# Reshaping an antibody against a PadR family regulator

The target is a PadR family transcriptional regulator from Brochothrix thermosphacta: MESELKISSQMLKGILEGCILIVISRETVYGYEMNKKLQAFGFSPLSEGTIYPLLLKLQNKGLIESEQRLSPDGPKRKYFSLSDTGQVECERFIQQWRILRHSVDQLIEGGGSCDEGTNS

The starting binder is an antibody Fv: VH: QVQLVQSGAEVKKPGSSVKVSCKASGGNVDSSTISWVRQAPGQGLEYLGWINMGYGILRYNEKFKGRVTITADKSTSTAYMELSSLRSEDTAVYYCARDQQIGNTSTKLAYWGQGTMVTVSS VL: DVVMTQSPLSLPVTLGQPASISCRSSQSLLKSNFNTMLYWFQQRPGQSPRRLIYKVSNRDSGVPDRFSGSGSGTDFTLKISRVEAEDVGVYYCMQSVGSINTFGQGTKLEIK

This is the structural model for those sequences.
Amino acid sequence: MESELKISSQMLKGILEGCILIVISRETVYGYEMNKKLQAFGFSPLSEGTIYPLLLKLQNKGLIESEQRLSPDGPKRKYFSLSDTGQVECERFIQQWRILRHSVDQLIEGGGSCDEGTNS
Amino acid sequence: QVQLVQSGAEVKKPGSSVKVSCKASGGNVDSSTISWVRQAPGQGLEYLGWINMGYGILRYNEKFKGRVTITADKSTSTAYMELSSLRSEDTAVYYCARDQQIGNTSTKLAYWGQGTMVTVSS
Amino acid sequence: DVVMTQSPLSLPVTLGQPASISCRSSQSLLKSNFNTMLYWFQQRPGQSPRRLIYKVSNRDSGVPDRFSGSGSGTDFTLKISRVEAEDVGVYYCMQSVGSINTFGQGTKLEIK
């Protein structure tokens, strides 16, 4: 009997910033929508206490920009888009992820005895 | 006030390299983007690339791939553009330009340096 | 690569008359952030370029109100309502939607 598996916050820490950049690169995103957008790609729900500090961090680094606009819901909300620097960083994250994914997958296919869990 | 002061004119032989400096002052230099643009005599403006002064993140125009190197020195607030394997058609005025920050957004090429004439002759 | 095409390339005008410069892009300049990334620059003889207009229609500080920008999508216009002697120079449009900015060929404005 297997329980629901959740990716640890530590495993997500270095990845989530890049994922946020990818979401923003595809479309302008209102801050309140970010969690919903990530869930559409299979992420578990994240708290607002996780998402908002990351958005502020990326904005302070100059990787994303923000403006207020009327939202689809009517009120003005802050939306985010990539800066030129953020676009380059997003591209670099994708390249780095593909390298890392390939390396990890090769380790697993090379006879990973742990890929289904432990029997003993 | 924002200022961009470039290095002086240079005369170079074909096949050599040139490195032009652009010292930025005023405003928040650490978050600013410096672009490089050139203009051959009697010709239009041609974009070379840009660098973010704070993080050193950059992009080059593919036309100059392998010949242009853009760098930044945060301690002196100076951006550099180096063009290698010079040809006579690289004779141009080289400008640096700086973006303007407005709130949490930027607008392109708001401030320009005085230009640096680079002459490539045999 | 976004190609910017200006017309006319040479624009002789009489002092006090209006002038109009067209700029077309090979693709839409509307970014996902809802801003249209079209800029106008002026280069007076012997000087560095000077930005006149950012994001289609926003005049920079110190730019006279006889200059105005308009347009959307792929078609943009810079207008000078009454040309003055100090307006002599070359005018460039620029896009900032692609991975690298690109300029139009320039329009040389001269007084007849």

The site spans a helical face bearing Asp84, Thr85, Val88 and Glu91, a strand running through Glu65, Ser66 and Glu67, and a loop at Glu27 and Thr28. Binder residues carry H: for the heavy chain or L: for the light, while target residues have no prefix. Numbering is sequential along each chain. All structures and binding outcomes here are computed rather than measured.

## Arginine in place of H:Asn104

In CDR-H3, H:Asn104 rests against Gln59 and Ser66, hydrogen bonding to the latter through both backbone and side chain. Can arginine serve here?

Predicted affinity falls, and the mutant cannot be placed reliably on the target. A long, charged side chain may fit poorly beside the strand.

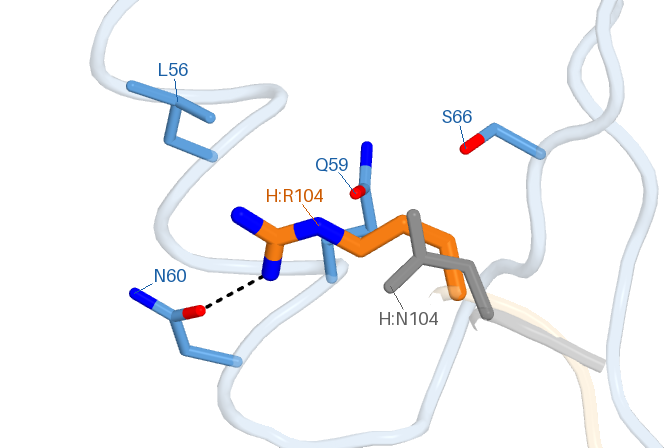
Arginine (orange) in place of H:Asn104 (gray), with target residues including Gln59 and Ser66 in blue. Dashes in these pictures mark polar contacts in a single prediction; a bond that most other predictions lack is treated as absent in the text.

## Isoleucine in place of H:Thr105

H:Thr105 lies against Glu65 and Glu67. What does a nonpolar side chain do here?

Predicted binding is about unchanged. Isoleucine also reaches Ser66, but H:Ser106 loses a hydrogen bond to Glu65, perhaps offsetting the gain. The swap is not kept.

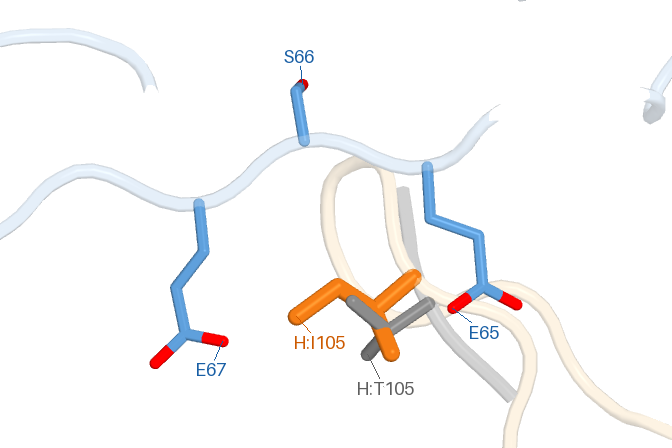
Isoleucine in place of H:Thr105, with Glu65, Ser66 and Glu67.

## Histidine in place of L:Ser96

L:Ser96, in CDR-L3, has no consistent contact with the target. Does a larger residue matter?

The swap is predicted to improve binding and enters the parent sequence. Histidine touches Asp84 and hydrogen bonds to it, apparently spanning a gap that serine cannot.

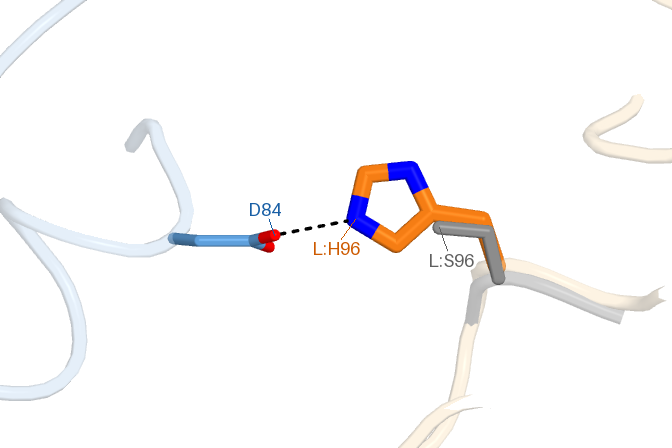
Histidine in place of L:Ser96, with Asp84.

## Histidine in place of H:Asn52

H:Asn52, in CDR-H2, sits against Thr85. How does histidine fare here?

The calculation sees little difference, and asparagine stays. The ring still meets Thr85, and a new contact between L:Ser99 and Asp84 brings no evident benefit.

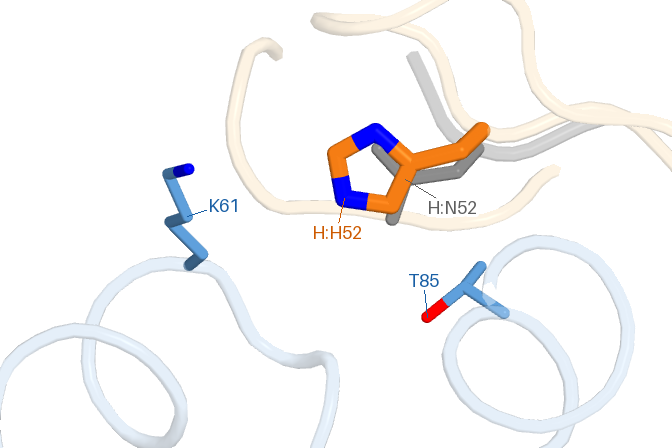
Histidine in place of H:Asn52, with Lys61 and Thr85.

## Asparagine in place of L:Ser32, threonine in place of L:Ser99

L:Ser32, in CDR-L1, makes a backbone hydrogen bond with Thr28, while L:Ser99, in CDR-L3, has no lasting partner. What if both grow?

Predicted affinity rises, and both swaps are carried forward. L:Asn32 trades the Thr28 bond for contact with Glu27, and L:Thr99 meets Asp84 and Gln87. Nearby, L:Phe34 gains contact with Thr28 and Glu67 and a backbone hydrogen bond to Arg69. Broader light-chain packing probably helps, though neither swap can be credited alone.

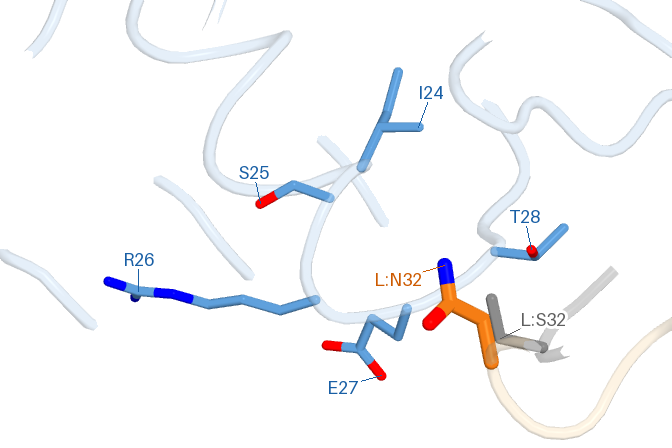
Asparagine in place of L:Ser32, with Ile24 through Thr28.

## Aspartate in place of H:Ser106

H:Ser106, in CDR-H3, hydrogen bonds to Glu65 through backbone and side chain. Can aspartate take over?

This mutant is disfavored by the calculation. The bonds disappear and a negative charge sits beside Glu65, suggesting repulsion where there was a hydrogen-bond donor.

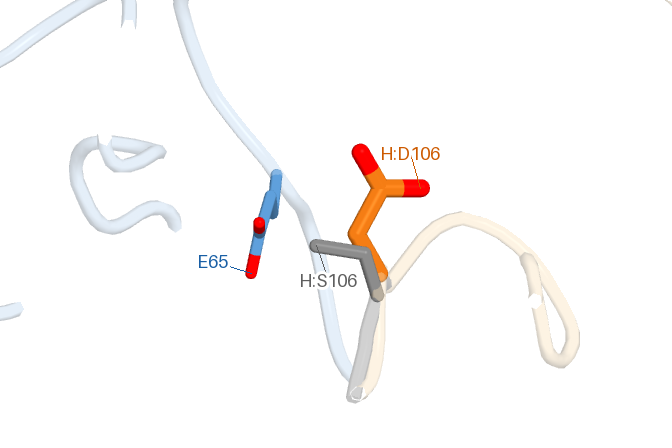
Aspartate in place of H:Ser106, with Glu65.

## Isoleucine in place of L:Phe34, valine in place of L:Thr99

L:Phe34 touches Thr28, Glu67, Arg69 and Tyr79, and L:Thr99 touches Asp84 and Gln87. How do branched hydrocarbons compare?

The pair is predicted to impair binding. Valine keeps threonine's partners, but isoleucine loses Glu67 and the backbone bond to Arg69. L:Asn32 shifts from Glu27 to Thr28, and L:Lys31 gains a salt bridge with Asp84. Losing the aromatic ring is a plausible cause, but it is not tested alone.

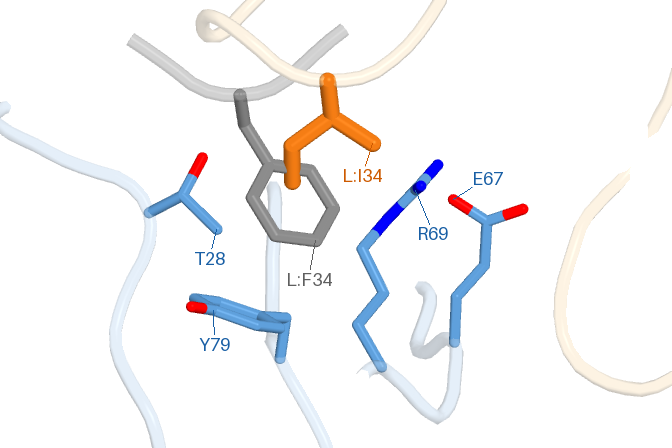
Isoleucine in place of L:Phe34, with Thr28, Glu67, Arg69 and Tyr79.

## Tyrosine in place of L:Asn32

L:Asn32 contacts only Glu27. What does a large aromatic residue change?

Predicted affinity holds roughly level, so the parent sequence stands. Tyrosine adds contact with Ser25, Thr28 and Leu82 and hydrogen bonds to Gln87 and the Thr28 backbone, while L:Lys31 pairs with Asp84. The contacts do not explain why no gain follows.

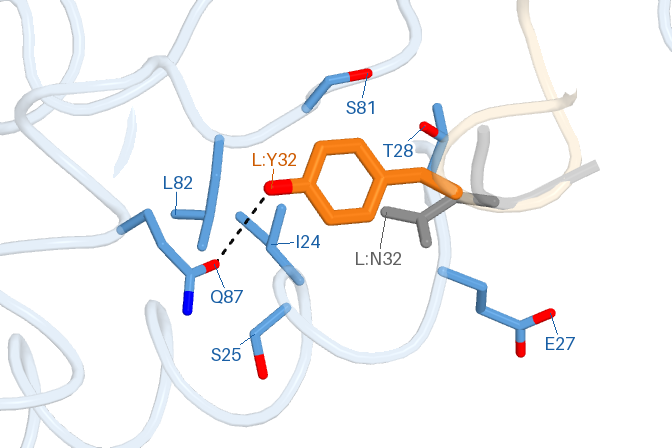
Tyrosine in place of L:Asn32, with Ser25, Glu27, Thr28, Leu82 and Gln87.

## Tyrosine in place of H:Arg59

H:Arg59, in CDR-H2, leans on Val88 and forms a salt bridge with Glu91. What happens with a neutral ring?

Predicted affinity falls. Tyrosine keeps the Val88 contact, but the salt bridge goes, and L:Thr99 loses Asp84 and Gln87. The charge pair probably helps hold the binder against this helix.

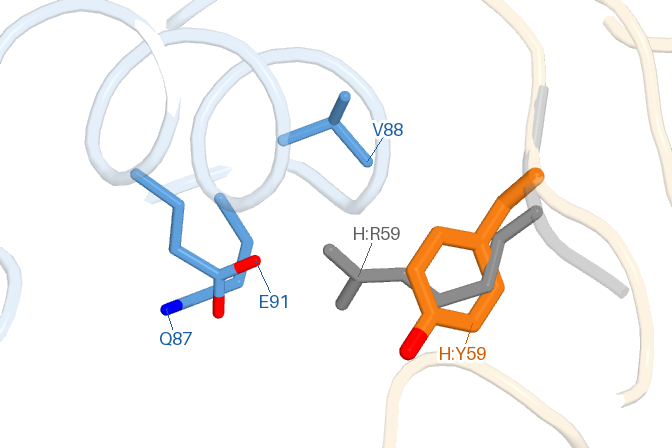
Tyrosine in place of H:Arg59, with Gln87, Val88 and Glu91.

## Aspartate, tyrosine, methionine and tyrosine in place of H:Ser106, H:Lys108, L:Phe34 and L:His96

H:Ser106 bonds to Glu65, H:Lys108 forms a salt bridge with Asp84, and L:His96 also holds Asp84. L:Phe34 lies among Thr28, Glu67, Arg69 and Tyr79. What follows when all four change?

The mutant is strongly disfavored by the calculation, which finds no dependable binding arrangement. The aspartate is already unfavorable alone, and replacing two partners of Asp84 may add to the cost.

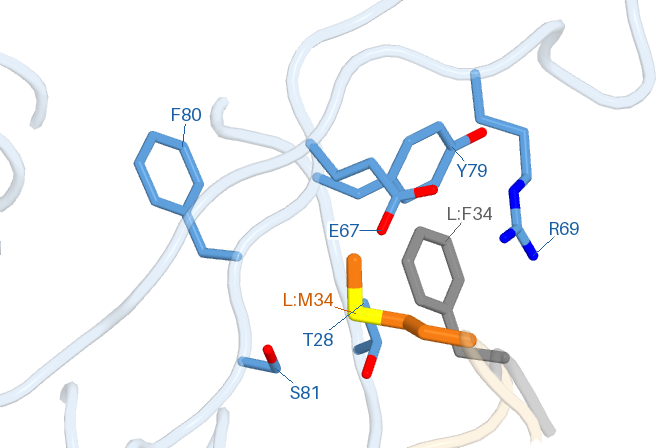
Methionine in place of L:Phe34, overlaid on the parent's pose, with Thr28, Glu67, Arg69 and Tyr79.

## Glutamine in place of H:Asn104

H:Asn104 touches Gln59 and bonds to Ser66. Does the length of its amide side chain matter?

Predicted binding hardly moves, and asparagine remains. Glutamine preserves the packing and backbone pairing without the side-chain bond to Ser66, which therefore seems dispensable.

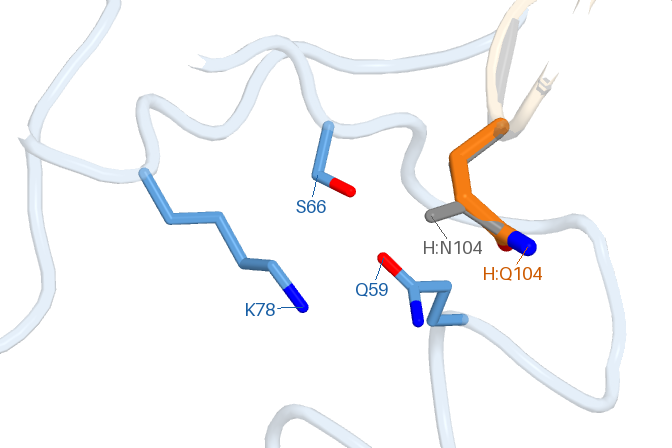
Glutamine in place of H:Asn104, with Gln59, Ser66 and Lys78.

## Leucine, asparagine, leucine and isoleucine in place of H:Trp50, H:Tyr55, L:Asn32 and L:Thr99

In CDR-H2, H:Trp50 covers Asp84, Thr85 and Val88, and H:Tyr55 touches Lys61. L:Asn32 meets Glu27, and L:Thr99 meets Asp84 and Gln87. How do smaller heavy-chain residues combine with less polar light-chain ones?

The combination is favored by the calculation and becomes the parent sequence. H:Leu50 retains only Asp84, while H:Asn55 hydrogen bonds to Thr85 and the Lys61 backbone. L:Leu32 extends to Arg26, and L:Ile99 keeps threonine's partners. H:Thr105 gains a hydrogen bond to Glu65, although H:Asp99 now lies near the like-charged Asp84. The new bonds may outweigh the lost aromatic packing, but the swaps' contributions cannot be separated.

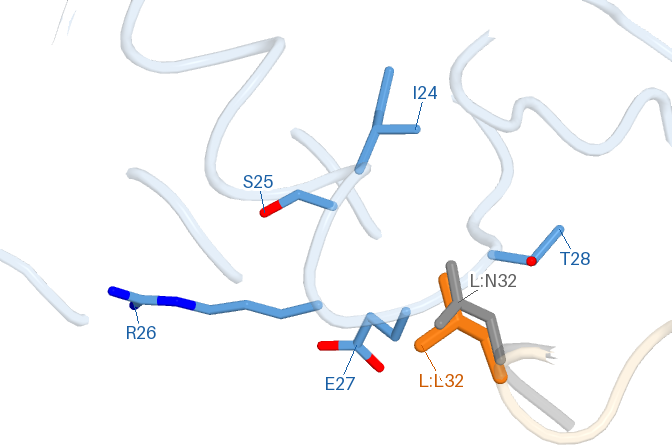
Leucine in place of L:Asn32, with Ile24 through Thr28.

## Threonine, glutamine, arginine and tyrosine in place of H:Asn52, H:Asn104, H:Thr105 and L:Ile99

On the helix, H:Asn52 touches Thr85, and L:Ile99 touches Asp84 and Gln87. On the strand, H:Asn104 bonds to Ser66 and H:Thr105 to Glu65. What comes of altering both patches?

Predicted affinity falls sharply, and no trustworthy pose emerges to show why. Glutamine alone is tolerated in an earlier parent, so crowding by arginine or tyrosine is one possibility.

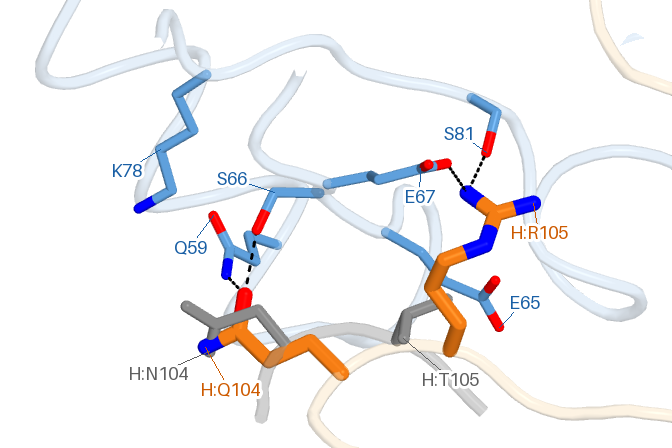
Glutamine and arginine in place of H:Asn104 and H:Thr105, with Gln59, Glu65, Ser66 and Glu67.

## Glycine, arginine, valine and leucine in place of H:Asn52, H:Asn55, H:Asn104 and L:Phe34

H:Asn52 touches Thr85, H:Asn55 bonds to Lys61 and Thr85, and H:Asn104 pairs with Ser66. L:Phe34 spans Thr28, Glu67, Arg69 and Tyr79. How does this set fare?

It is predicted to impair binding greatly. Glycine only grazes Thr85, and arginine gives up asparagine's bonds while approaching the positive Lys61 and Arg92. Valine keeps the backbone pairing, leucine loses Glu67 and Tyr79, and L:Leu32 exchanges Arg26 for a backbone bond to Thr28. Repulsion and lost contacts probably act together.

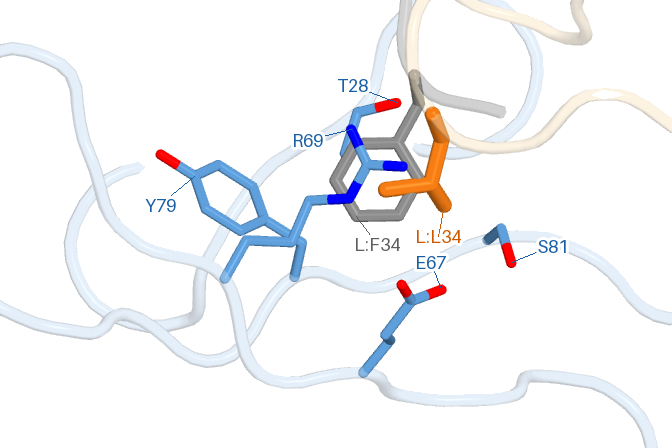
Leucine in place of L:Phe34, with Thr28, Glu67, Arg69 and Tyr79.

## What this target wants

The best design carries H:Leu50, H:Asn55, L:Leu32, L:His96 and L:Ile99. Its interface is modelled with confidence, and its predicted binding is far better than that of the starting Fv.

Its sequence is: VH: QVQLVQSGAEVKKPGSSVKVSCKASGGNVDSSTISWVRQAPGQGLEYLGLINMGNGILRYNEKFKGRVTITADKSTSTAYMELSSLRSEDTAVYYCARDQQIGNTSTKLAYWGQGTMVTVSS VL: DVVMTQSPLSLPVTLGQPASISCRSSQSLLKLNFNTMLYWFQQRPGQSPRRLIYKVSNRDSGVPDRFSGSGSGTDFTLKISRVEAEDVGVYYCMQHVGIINTFGQGTKLEIK

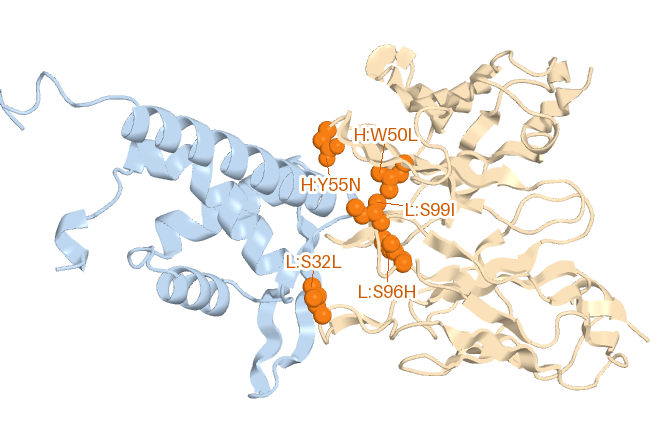
The final complex, with the target pale blue, the binder pale orange and side chains that differ from the start as orange spheres.

On the helix, the predictions favor donors and positive charges facing the acids: L:His96 and H:Lys108 at Asp84, and H:Arg59 at Glu91. H:Ile57 covers Thr85 and Val88. An amide at H:55 and aliphatic side chains at H:50, L:32 and L:99 are favored as a group.

Along the strand, they favor backbone pairing with Ser66 from H:104, where either amide serves, and a small donor at H:106 for Glu65. An aromatic ring at L:34 appears to suit the surface around Arg69 and Tyr79, though it is only replaced alongside other swaps.

The predictions argue against an acid beside Glu65, arginine at H:104, losing the Glu91 salt bridge and, less certainly, a positive charge near Lys61 and Arg92. Extra contacts alone, as with tyrosine at L:32, need not raise predicted affinity.